# Mutating a minibinder against a Deinococcus flavodoxin-like protein

The starting design is a 94-residue minibinder that lays one strand along a strand of its target and rests a helix on the neighbouring surface. The target is a flavodoxin-like domain-containing protein from Deinococcus, possibly just one domain of it. All structures and binding effects described here are computational predictions, and none is an experimental finding.

Target sequence: MTSRALLLFSSARGQTRRVCRVLAAPHAALDLIELTPEPPRYSGGHDVVIFASPTYGQGELHHVWTTHLPQLIQSFGAAPPTQGGLLVLGDRRYHGHTFAGAVNAFHRHLRGTPLAPLLGRICVVDPRENPAWQQHASAWLDVILQEGSGGPYDDADHHH

Starting binder sequence: SKTITLNVLVNGEGKIEGITVLVPPDKPELALEALLVMKEFQIDAVLKEMKEDGESKTITRDNIKVTLKAKAYEEDGETKYNVNVKVEISDDSQ

The binder's second strand and the loop after it form a ladder of backbone hydrogen bonds: binder E17, I19, V21 and V23 pair with target D126, V124, I122 and G120, respectively. Along this strand, binder T20 and L22 lie against target W140, while binder I19 meets target F99. The binder's first helix places P28 on target L119, L32 on target H107, A31 and L35 on target I122, and K39 on target H97.

Each mutant is built from and compared with the parent sequence, meaning the best design so far. All mutations are in the binder.

## 1. N11->E and G18->R

With N11->E and G18->R together, predicted affinity decreases sharply. In the parent sequence, loop residue N11 only brushes target R92 and N130, and strand residue G18 grazes target V124, V125 and H136. The mutant cannot be placed reliably on the target. A long arginine may crowd the paired strands, though its effect cannot be separated from the glutamate's.

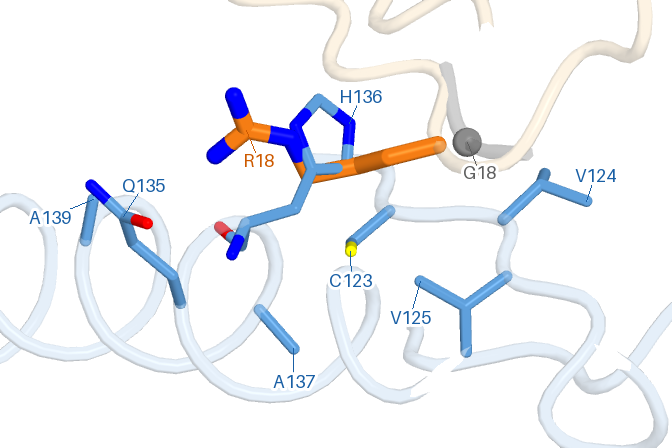
G18->R, with the mutant laid onto the parent's pose near target V124, V125 and H136; the old side chain is gray, the new one orange and target residues blue. Dashes in these pictures mark polar contacts in a single prediction; some don't hold up in repeat predictions, and the text doesn't count them.

## 2. G18->H

G18->H alone ranks worse than the parent sequence. A ring now occupies a position where glycine has no side chain, and the binding geometry becomes uncertain. Glycine's light contact with target V124, V125 and H136 probably does not mean that there is a cavity to fill.

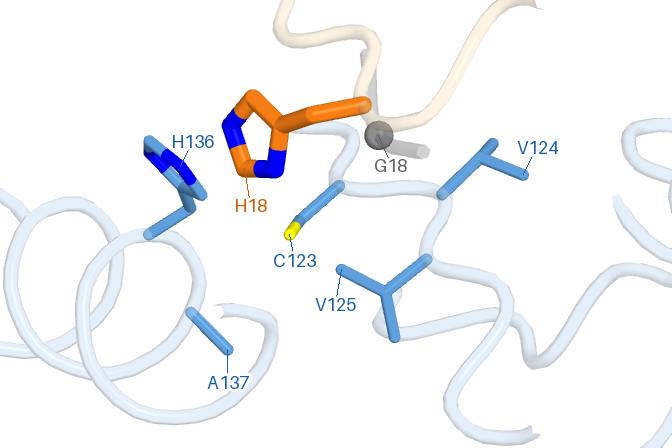
G18->H beside target V124, V125 and H136.

## 3. P24->Q and P28->M

The pair P24->Q and P28->M is predicted to weaken binding greatly. P24 lies in the loop after the pairing strand, just reaching target R121, and P28 sits in the first helix against target L119. No dependable complex emerges for the mutant. Proline restricts the backbone, so losing either one might loosen the turn that positions the helix.

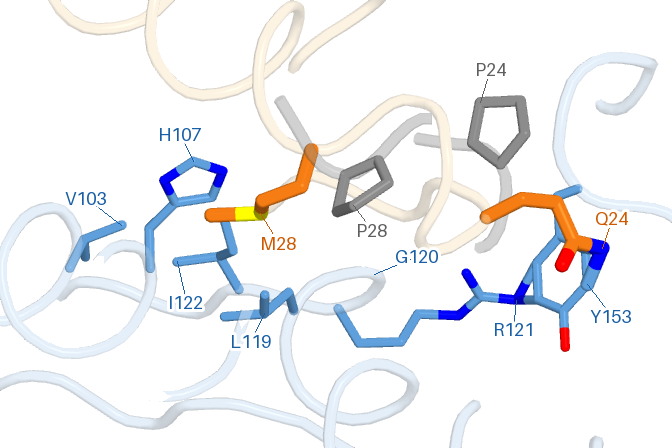
P24->Q and P28->M with target H107, L119 and R121.

## 4. E17->R

After E17->R, predicted binding is essentially unchanged. Arginine keeps the backbone bond to target D126 and forms salt bridges with target D126 and E129. However, the glutamate's hydrogen bond to target N130 disappears, as does the contact of binder L9 with target A132. Gains and losses may cancel, and the parent sequence keeps E17.

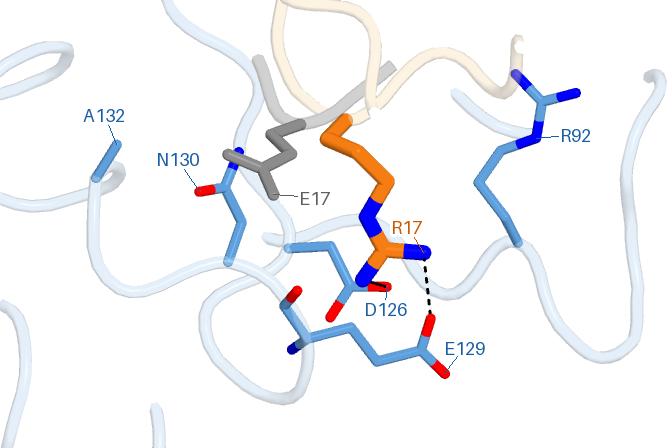
E17->R among target D126, E129 and N130.

## 5. L35->R

L35->R is strongly disfavored by the calculation. The leucine extends from the first helix onto target I122, a hydrophobic match, whereas the arginine mutant has no well-defined placement. A likely reason is the cost of taking a charged group out of water and pressing it against a nonpolar surface.

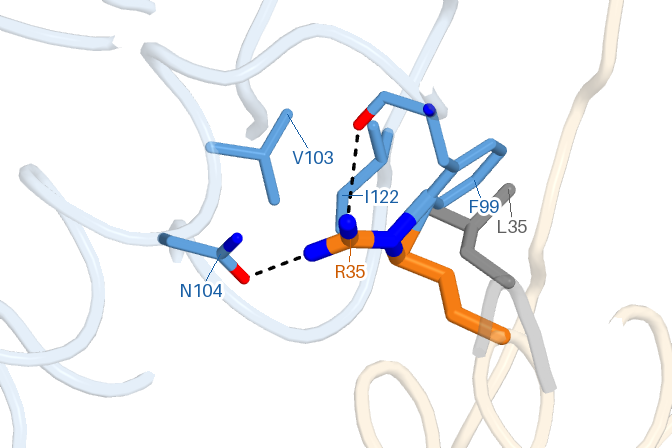
L35->R facing target F99, V103, N104 and I122.

## 6. N7->H and V23->W

Combining N7->H with V23->W greatly reduces predicted binding. N7, in the first strand, has only glancing contact with target H136. V23 closes the ladder, lying against target G120 and hydrogen bonding through its backbone to target G120 and R121. The mutant's position is unresolved. Tryptophan may be too bulky here, but the histidine could also contribute.

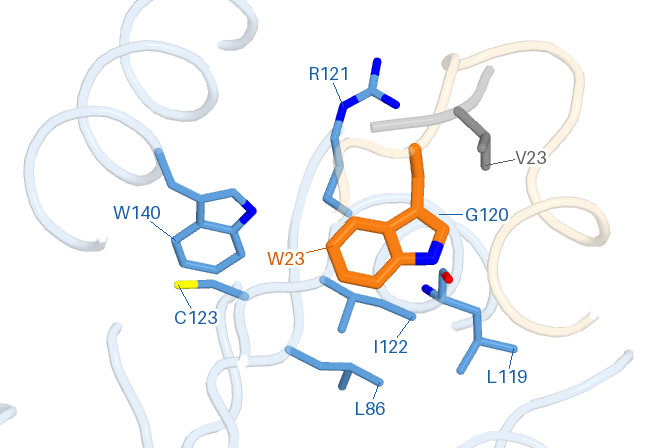
V23->W, with the mutant laid onto the parent's pose, near target G120, R121 and I122.

## 7. V21->W

Predicted affinity decreases steeply with V21->W. Within the pairing strand, valine both bonds to the backbone of target I122 and nestles against that residue. With tryptophan, the calculation finds no convincing arrangement, perhaps because the large indole holds the strands apart.

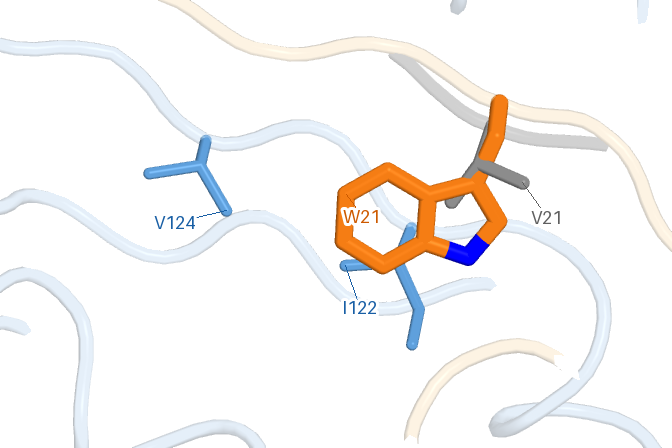
V21->W next to target I122 and V124.

## 8. V21->Y

V21->Y also ranks far worse. Again, valine's close fit with target I122 gives way to an uncertain complex. Taken together, the two aromatic replacements suggest that this site needs a compact side chain, and valine's branching at the beta carbon also suits a strand.

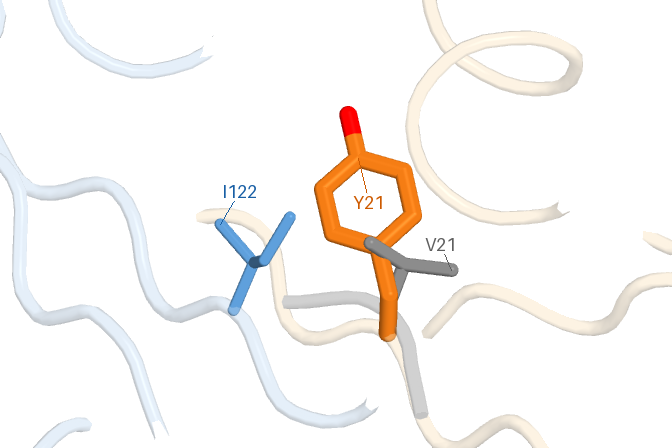
V21->Y next to target I122.

## 9. G18->N and I19->S

Introducing G18->N and I19->S is predicted to weaken binding severely. The original I19 touches target F99 and makes backbone hydrogen bonds to target V124 and H136, while the mutant's contacts cannot be assigned with confidence. Serine removes hydrophobic surface, and asparagine adds bulk where histidine is already disfavored. Either could account for the loss.

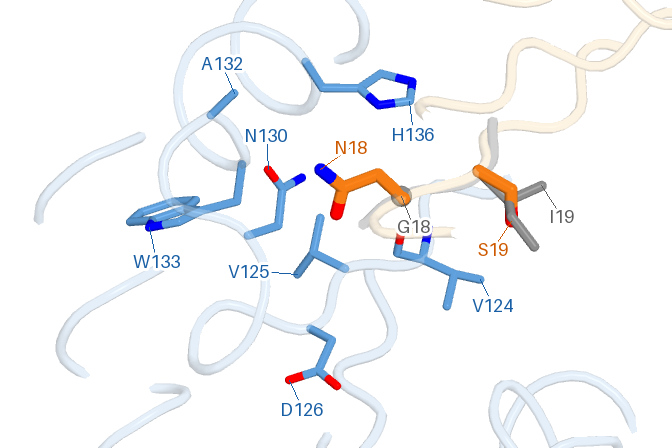
G18->N and I19->S near target V124, V125, D126 and H136.

## 10. L22->F

With L22->F, predicted affinity increases substantially. Leucine on the pairing strand contacts target R121 and W140. Phenylalanine keeps both and also reaches V143 on the target helix. Its broad, flat ring seems to cover this largely nonpolar patch more fully. This mutant becomes the parent sequence.

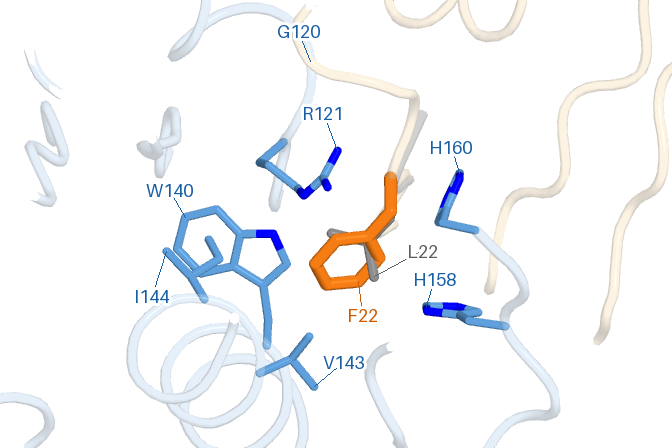
L22->F with target R121, W140, V143 and I144.

## 11. T20->S and P25->K

Predicted binding is improved by T20->S together with P25->K. On the strand, threonine lies against target C123, H136 and W140. The smaller serine retains target W140 and makes a backbone hydrogen bond to target H136. In the loop, proline skims target Q83, P117 and R121, and lysine is similarly peripheral, near target T82, Q83 and R121. Elsewhere, binder K39 gains contact with target G96.

These small shifts do not clearly explain the gain, and neither mutation is tested alone. Both enter the parent sequence.

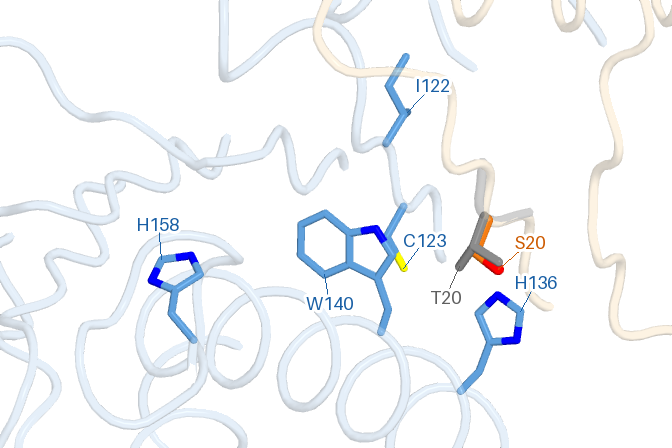
T20->S beside target C123, H136 and W140.

## 12. V23->W and K39->T

The mutant carrying V23->W and K39->T ranks far below the parent sequence. It replaces the valine paired with target G120 and the helix lysine resting on target G96, and has no trustworthy bound structure. Both mutants containing W23 fare badly, which casts suspicion on the tryptophan, although each carries another mutation.

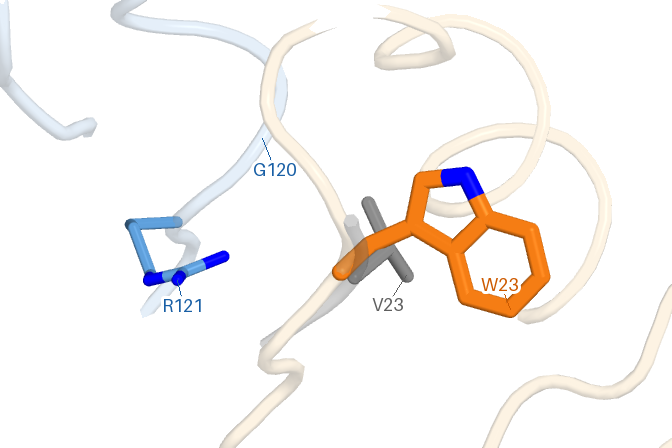
V23->W beside target G120 and R121.

## 13. E13->A and K39->E

E13->A with K39->E is predicted to strengthen binding. Loop position 13 makes no lasting target contact before or after. At position 39, lysine's contact with target G96 is replaced by glutamate lying against target T98 and F99 and hydrogen bonding to the backbone of target F99 and A100. A carboxylate can accept hydrogen bonds from a loop's exposed NH groups, which lysine's ammonium group cannot.

Binder I16 and M38 also gain contact with target F99, and binder D44 with target H97. The contacts suggest a role for E39, but its effect is not isolated from that of A13. Both are carried forward.

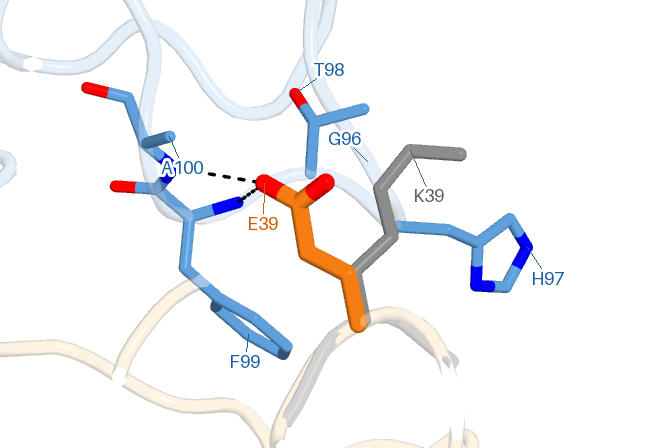
K39->E at the target loop of G96, H97, T98, F99 and A100.

## 14. F22->Y and D44->T

Together, F22->Y and D44->T are heavily disfavored by the calculation. Tyrosine keeps the ring's contacts with target R121, W140 and V143 and adds target I144. In the binder's second helix, D44 hydrogen bonds to target H97 and lies against target H97 and F99, whereas threonine meets only target G96. The cost may come from this lost hold on the loop, from placing tyrosine's hydroxyl near nonpolar residues, or from both.

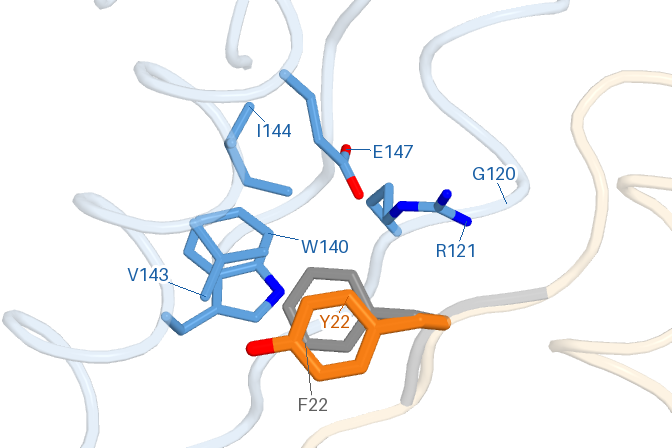
F22->Y with target R121, W140, V143 and I144.

## 15. V23->I

V23->I causes a large decrease in predicted affinity. Isoleucine adds just one methylene group and preserves both the packing against target G120 and the backbone bonds to target G120 and R121. The contacts therefore do not explain the result. A tight size limit would fit both this and the tryptophan mutants, but remains a guess.

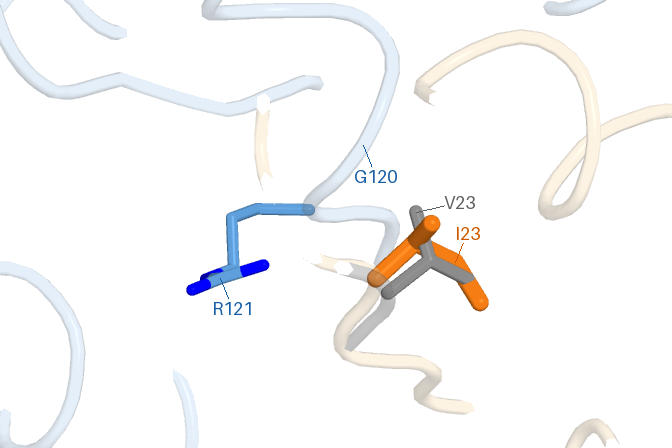
V23->I beside target G120 and R121.

## 16. E39->P

Predicted binding is greatly reduced by E39->P. Proline touches target G96 but loses glutamate's packing with target T98 and F99 and its hydrogen bonds to the target backbone. Binder M38 also leaves target F99, and binder D44 leaves target H97 and F99. Glutamate thus appears to support a wider network, though proline may also distort the helix.

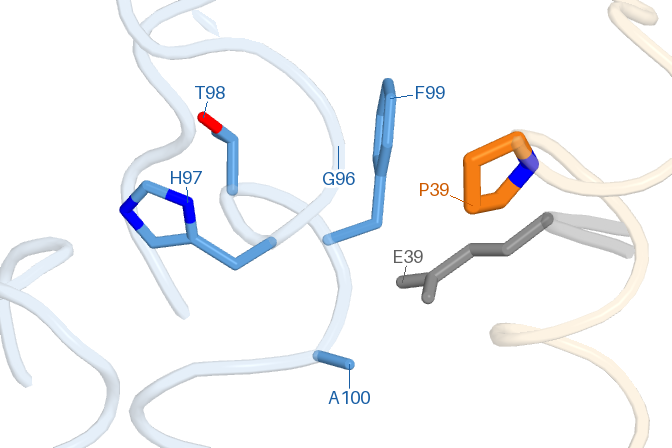
E39->P at the target loop spanning G96 to A100.

## The final design and what the target wants

The best design is mutant 13, which carries E13->A, T20->S, L22->F, P25->K and K39->E. It ranks far better than the starting design, and its interface is predicted with confidence.

Final binder sequence: SKTITLNVLVNGAGKIEGISVFVPKDKPELALEALLVMEEFQIDAVLKEMKEDGESKTITRDNIKVTLKAKAYEEDGETKYNVNVKVEISDDSQ

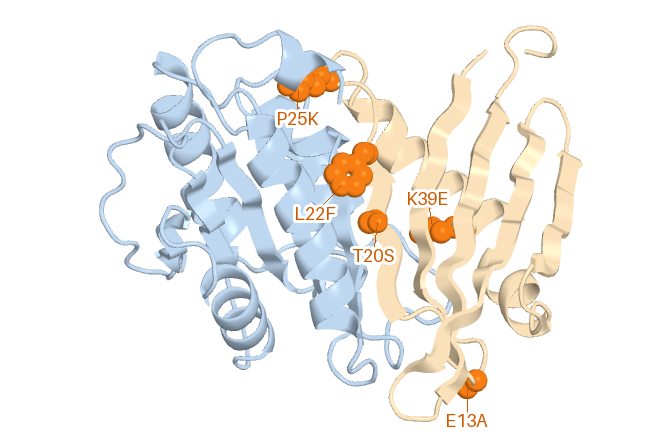
The final complex, with the target pale blue, the binder pale orange and side chains that differ from the start shown as orange spheres.

The predictions favor a binder whose positions 17, 19, 21 and 23 pair with the target backbone from D126 to G120. Along this stretch they prefer glycine at 18 and valine at 21 and 23, with isoleucine retained at 19 against target F99. Binder position 17 accepts glutamate or arginine. Extra bulk is favored at binder position 22, where phenylalanine covers target R121, W140 and V143.

On the binder's helices, the predictions favor a hydrophobic leucine at 35 against target I122 and a glutamate at 39 to accept hydrogen bonds from target F99 and A100. Aspartate at binder position 44, bonded to target H97, also seems worth keeping, although that evidence comes from a double mutant.

The binder changes to avoid, according to these calculations, are bulk at 18, aromatic rings at 21, enlargement at 23, arginine at 35 and proline at 39. Replacing the prolines at 24 and 28 together is also disfavored.